# A nanobody interface with Enhancer of rudimentary homolog

The target was human Enhancer of rudimentary homolog: SHTILLVQPTKRPEGRTYADYESVNECMEGVCKMYEEHLKRMNPNSPSITYDISQLFDFIDDLADLSCLVYRADTQTYQPYNKDWIKEKIYVLLRRQAQQAGK

The starting nanobody, numbered sequentially along its chain, was: EVQLVESGGGVVQPGGSLRLSCAASGFTFSKSIMSWVRQAPGKGPEWVSSIFPSGNIILYADSVKGRFTISRDNSKNTLYLQMNSLRPEDTALYYCARDRLIPRTDGGPTLRLHSSQGTLVTVSS

Predicted complex (target, then binder):
Amino acid sequence: SHTILLVQPTKRPEGRTYADYESVNECMEGVCKMYEEHLKRMNPNSPSITYDISQLFDFIDDLADLSCLVYRADTQTYQPYNKDWIKEKIYVLLRRQAQQAGK
Amino acid sequence: EVQLVESGGGVVQPGGSLRLSCAASGFTFSKSIMSWVRQAPGKGPEWVSSIFPSGNIILYADSVKGRFTISRDNSKNTLYLQMNSLRPEDTALYYCARDRLIPRTDGGPTLRLHSSQGTLVTVSS
Repeated sequence: SHTILLVQPTKRPEGRTYADYESVNECMEGVCKMYEEHLKRMNPNSPSITYDISQLFDFIDDLADLSCLVYRADTQTYQPYNKDWIKEKIYVLLRRQAQQAGK
Repeated sequence: EVQLVESGGGVVQPGGSLRLSCAASGFTFSKSIMSWVRQAPGKGPEWVSSIFPSGNIILYADSVKGRFTISRDNSKNTLYLQMNSLRPEDTALYYCARDRLIPRTDGGPTLRLHSSQGTLVTVSS
């Protein structure tokens, strides 16, 4: 389902941005990439970046807002979901991927 | 050193209940995702449930939804699993685990679990 990510990094409404994804899973991977770009900016001299999921979730909690809109073809509307739903979907996605890789 | 000690296992009849406990030390329990995993005889490990640090996000395998309840007490560094309406297929060694998921490596996400000996649950008539 088409998914729109809505990001407000600070309390300033001028900092709001959005991004489109073709699926919920691609959106969740996009959230991970957003944090990874944040880490690269904070650690520009590091040859690689490693983090555990709790660090990502702390970053999400520190955002002023994070939500997504998921398109529902049956109602032709977008269903809104909050930070907690996003964290849950990220955890499920990544855990499933780790199990499939045998890790 | 990470230590996890499970208790509360035993033998119960189908339809019975058990409450498992897991005492944790050697890490910051209140900041950790915690999971219950079970392993039935002759089978690989099966994820049962996970609970996020604050307890606000809880996940269950479909096989246990509505029958099992995970909870935590961060002041006592203790994880719980309340198991109701037990079935013979719930027979397994149950262990708690400190759940560490590393989202990005060159080979994809990696799950690291620290767990211990477990506690045996047998459901039989």

All structures were predicted, and every verdict on binding was computed from their interfaces rather than measured.

## The target's helices and acidic side chains

The first variant, I57Q+P109W, made the modelled interface deteriorate. In the binder's CDR2 loop, I57 had rested against target D84, K87 and E88, whereas glutamine reached only D84, hydrogen-bonding to its backbone. In CDR3, tryptophan at 109 kept target L94 but traded Q97 and A98 for Y51. Either loss of helical contact could have mattered, and the starting design remained the current lead.

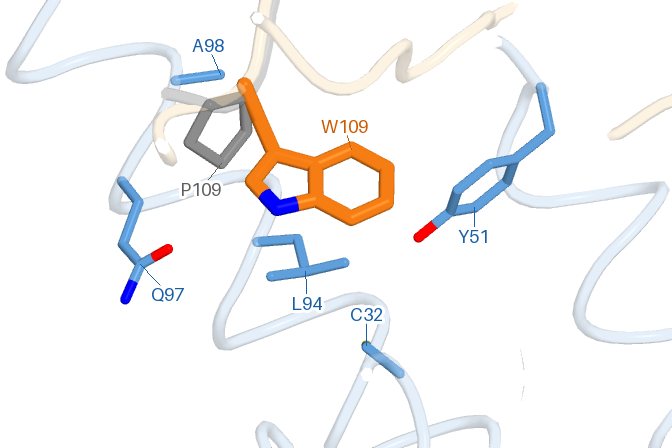
P109W near target Y51, L94, Q97 and A98, with the old side chain gray, the new one orange and target residues blue. Throughout, dashed lines are the polar contacts of just the one model drawn; only those that persist from model to model count as bonds in the text.

With L101E+G107Q, both in CDR3, the modelled interface deteriorated sharply. Binder L101 had paired its backbone with target I53 and nestled among I53, Y91, L94 and R95. Glutamate held none of these contacts, and binder D99 also lost target Y91 and R95. Position 107 contributed little before or after, so the likelier cause was a charge placed at a largely hydrophobic site.

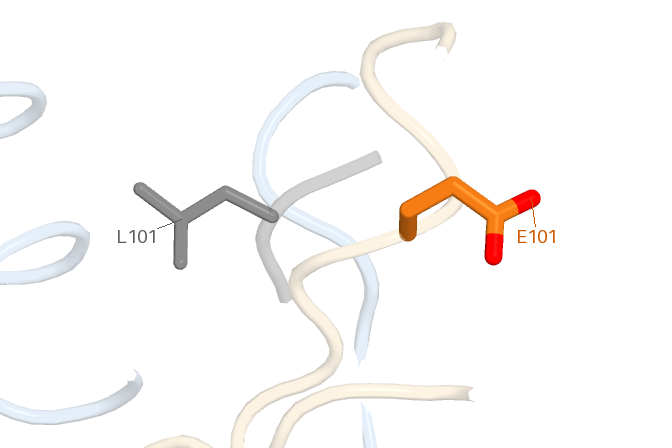
L101E, with the old binder laid onto the new pose and no target residue near enough to draw.

The modelled interface also deteriorated with I57T+R100G. The smaller threonine retained only target E88, while glycine removed the salt bridge from binder R100 to target D52. Binder R98 took up a bridge to D52, apparently without making up for the combined losses.

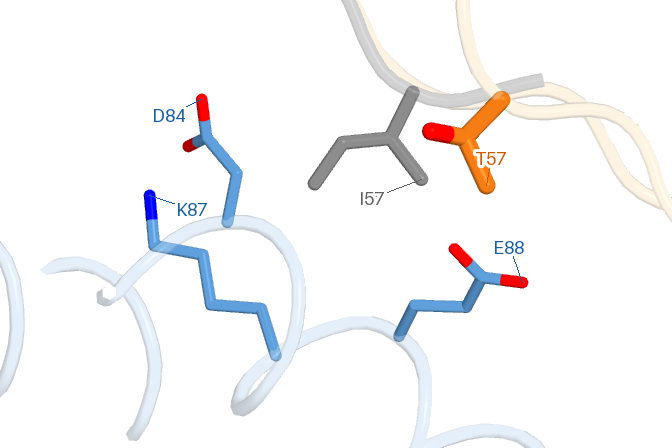
I57T beside target D84, K87 and E88.

I33L+R104F brought a large deterioration of the modelled interface. In CDR1, leucine at 33 touched target Y91 as isoleucine had. In CDR3, phenylalanine lay against target C32, E36 and Y51 but could not reproduce arginine's salt bridge to E36. Leaving that acid beside a nonpolar ring may have been costly, although the two mutations were not tested apart.

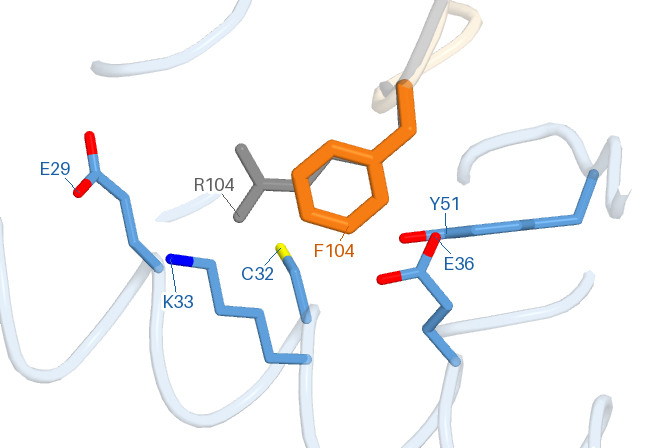
R104F with target residues including C32, E36 and Y51.

## The target loop around I49 and the interface rim

T105S+L113Q improved the modelled interface slightly. Binder T105, in CDR3, had made no lasting contact, but serine settled against target I49 and formed hydrogen bonds to its backbone, including a backbone pairing. Removing threonine's branch may have let the two loops align. Binder Q113 only grazed target R95, and both mutations passed into the current lead.

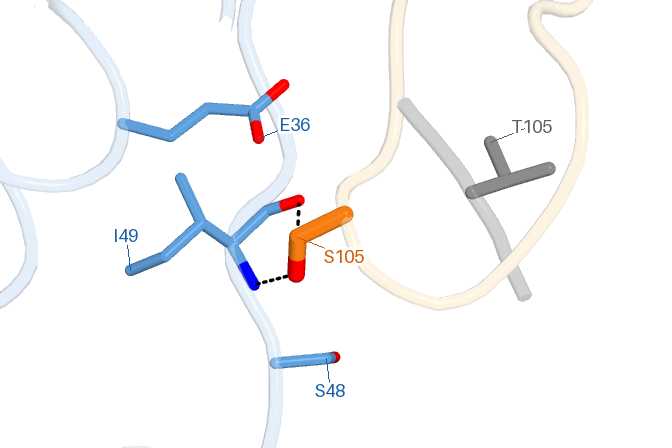
T105S near target E36, S48 and I49, with the old binder laid onto the new pose.

Another slight improvement of the modelled interface followed I58T+T110I. Binder position 58, beside CDR2, had no stable partner in either form, and CDR3 position 110 merely brushed target A98 throughout. The contacts did not explain the gain, but both mutations were carried forward.

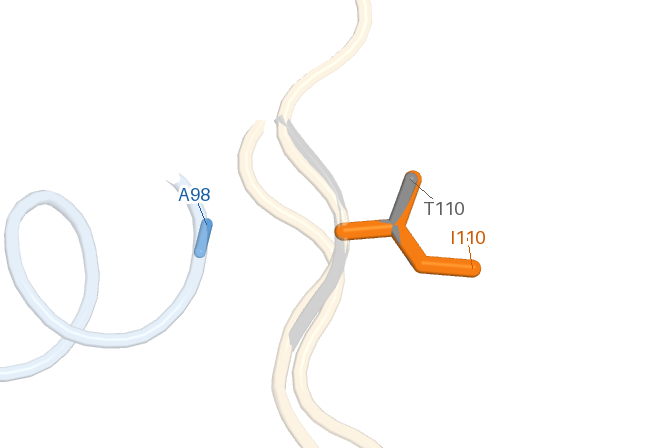
T110I beside target A98.

## The hydrophobic surface around target I53 and Y91

With I33F+I57T, the modelled interface improved, and this variant became the current lead. Binder I33 had reached only target Y91, whereas phenylalanine spanned I53, F57 and Y91, a nonpolar cluster well suited to an aromatic ring. Binder position 57 gave up target D84, and binder S50 lost its hydrogen bond to Y91. The broader packing made F33 the more plausible contributor, though no variant isolated it.

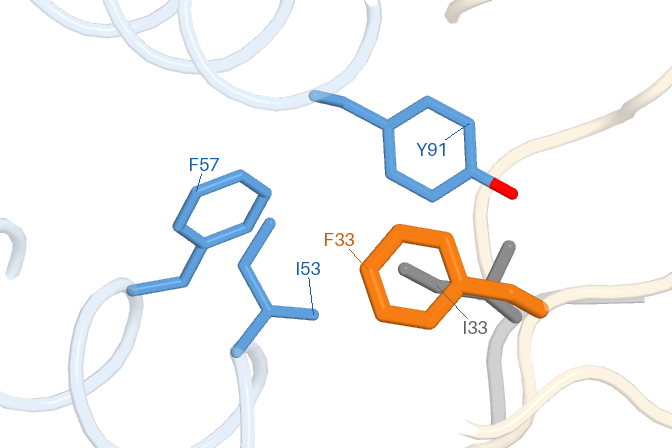
I33F with target I53, F57 and Y91.

P103W+S105R caused the modelled interface to deteriorate greatly. In CDR3, P103 had fitted against target Y51, D52, I53 and L94; tryptophan preserved the backbone bond to Y51 but lost D52 and I53. Arginine at 105 gained a salt bridge to target E36 while approaching the like-charged K40. Binder F52 and L59 also shed contacts, so bulk, repulsion or both may have disturbed the wider fit.

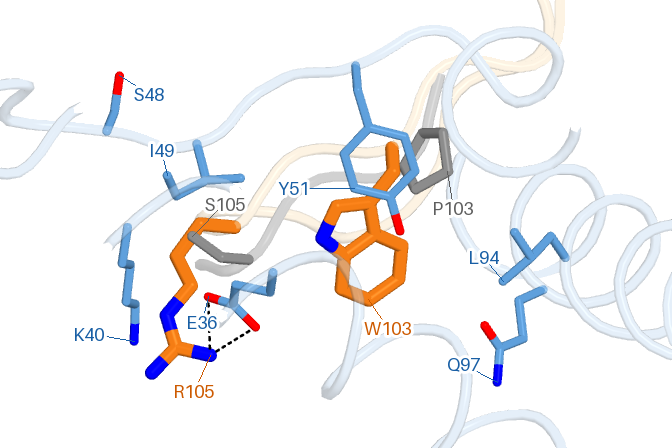
P103W+S105R with target residues including E36, K40, I49, Y51 and L94.

The modelled interface was essentially unchanged by P103V+L111Y, which was not kept. Valine maintained the backbone bond and packing with target Y51 but not proline's other contacts, and tyrosine at 111 leaned on target R95 as leucine had. Binder D99 lost its salt bridge to R95, while binder S50 gained a hydrogen bond to it. A compact side chain thus seemed tolerable at 103, perhaps helped by compensation elsewhere.

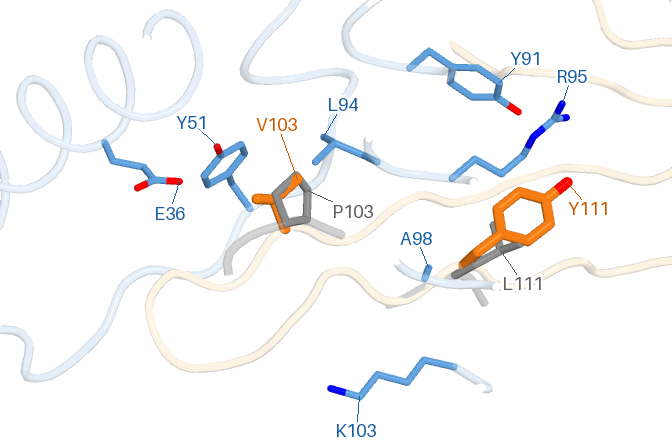
P103V+L111Y with target residues including Y51, L94 and R95.

Under S35D+R100Y, the modelled interface deteriorated severely. Aspartate, just past CDR1, gained a hydrogen bond to target Y91 and a salt bridge to R95, which serine had scarcely reached. However, tyrosine at 100 exchanged the bridge to target D52 for contact with T50, the pose shifted, and binder F52 left target F57 and K87. Both variants that replaced R100 fared worse, suggesting that its charge helped position the binder.

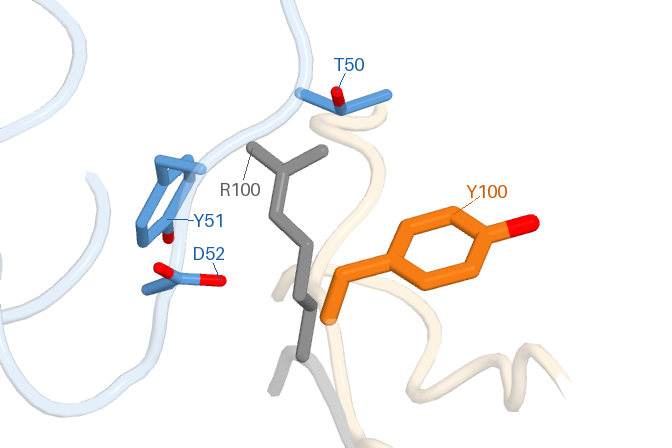
R100Y near target T50, Y51 and D52, with the old binder laid onto the new pose.

F52Y+L101Y likewise produced a steep deterioration of the modelled interface. In CDR2, F52 had covered target F57, K87, E88 and Y91, but tyrosine kept only Y91. At binder 101, the backbone bond moved from target I53 to Y51, and packing against I53 and Y91 disappeared as the pose shifted. These snug sites may have lacked room for a hydroxyl group or a larger ring.

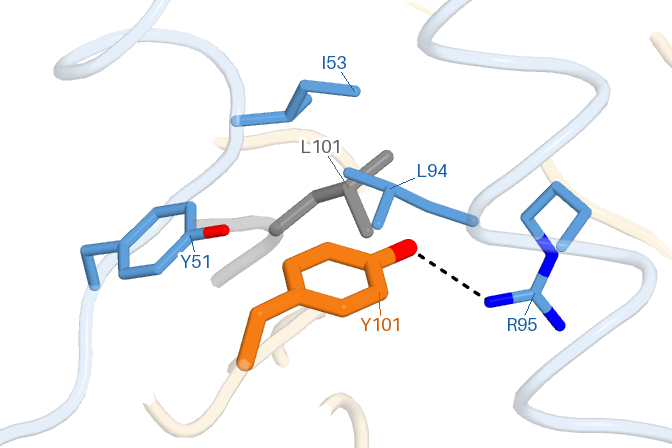
L101Y among target Y51, I53, L94 and R95, with the old binder laid onto the new pose.

The modelled interface deteriorated heavily with F33Q+P103L. Glutamine hydrogen-bonded to target D52 but abandoned the I53, F57 and Y91 cluster. Leucine at 103 kept most of proline's contacts, including the backbone bond to target Y51, so losing the ring at 33 was the more probable cause.

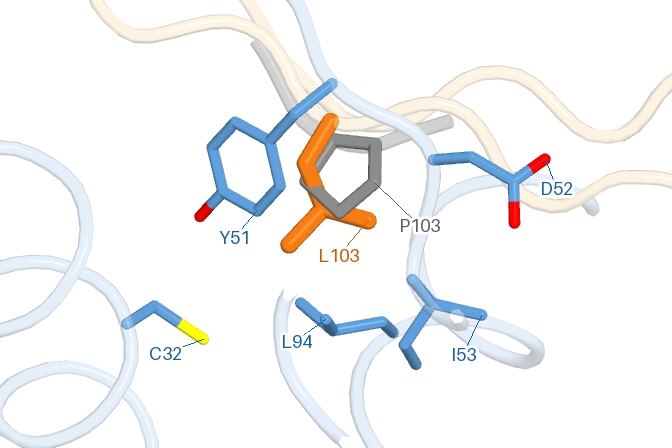
P103L with target C32, Y51, D52, I53 and L94.

## The edges near target K40 and A101

S50L+S105M left the modelled interface about level. Leucine, at the base of CDR2, made fuller contact with target Y91 than serine had. Methionine kept the backbone pairing with target I49 and reached E36 and K40, but lacked serine's additional hydrogen bond. Binder D99 lost its bonds to target Y91 and R95, possibly offsetting the new packing, and the current lead stood.

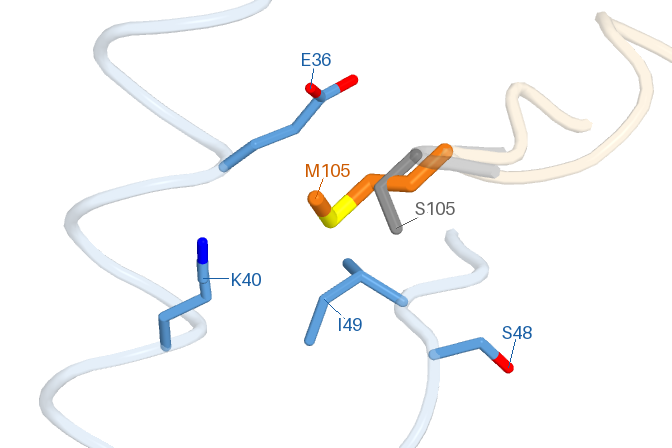
S105M near target E36, K40, S48 and I49.

With T58K+S105D, the modelled interface held steady. Binder position 58 still had no lasting partner. Aspartate preserved serine's bonds to target I49, touched E36 and S48, and added a salt bridge to K40, whose benefit may have been cancelled by the acidic E36 nearby. Neither mutation was retained.

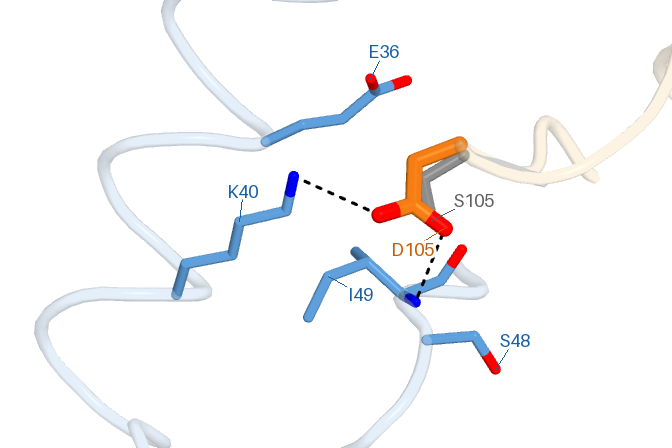
S105D near target E36, K40, S48 and I49.

G108I+Q113L made no appreciable difference to the modelled interface and was set aside. Isoleucine reached target A101 where glycine had no stable contact, while binder position 113 still only skimmed target R95. Extra nonpolar surface at this edge appeared to add little.

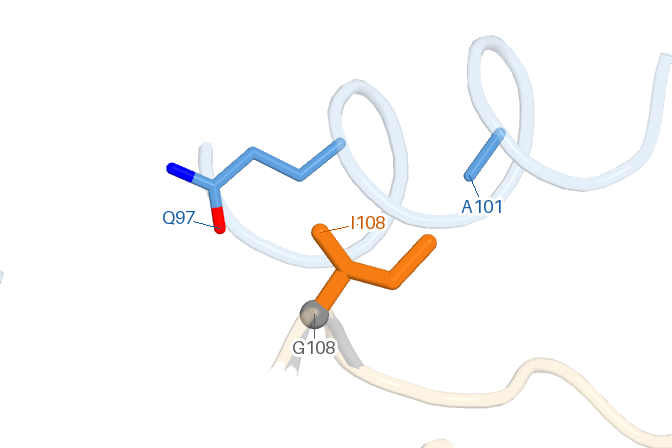
G108I beside target Q97 and A101.

## The whole interface

The best design carried I33F+I57T+I58T+T105S+T110I+L113Q. Its modelled interface was confidently predicted and had improved greatly over the start.

Its sequence was: EVQLVESGGGVVQPGGSLRLSCAASGFTFSKSFMSWVRQAPGKGPEWVSSIFPSGNTTLYADSVKGRFTISRDNSKNTLYLQMNSLRPEDTALYYCARDRLIPRSDGGPILRQHSSQGTLVTVSS

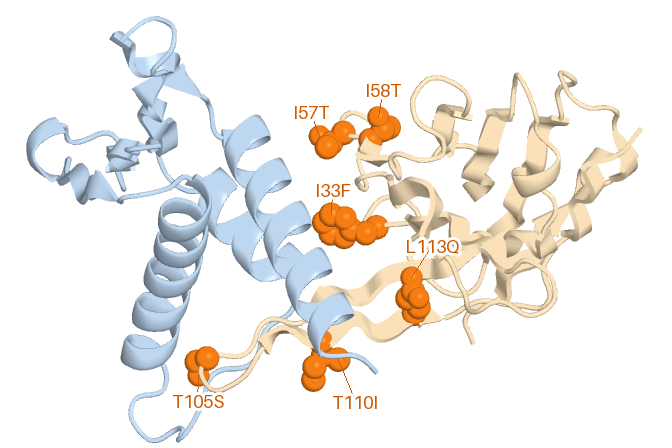
The final complex, with the target pale blue, the binder pale orange and side chains that differ from the start as orange spheres.

The predictions favored a hydrophobic center: phenylalanines at binder 33 and 52 against target F57 and Y91, and leucine at 101 among target I53, Y91, L94 and R95. Binder L59 and P109 extended the packing along the target's helical surface. Alongside, binder positions 101, 103 and 105 paired their backbones with target I53, Y51 and I49. Compact proline or valine suited 103, while serine, aspartate and methionine were all accommodated at 105.

Among charged positions, the predictions favored keeping binder R100 opposite target D52. Binder D99 bridged to target R95, though some variants lost that bridge at no net cost. Arginine also seemed safer than phenylalanine at 104, even though its bridge to target E36 was absent from the best design.

Because mutations came in pairs, these preferences remain inferences. On that basis, the predictions argued against glutamate or tyrosine at binder 101, tyrosine at 52, a polar residue at 33, tryptophan at 103 or 109, and a positive charge beside target K40.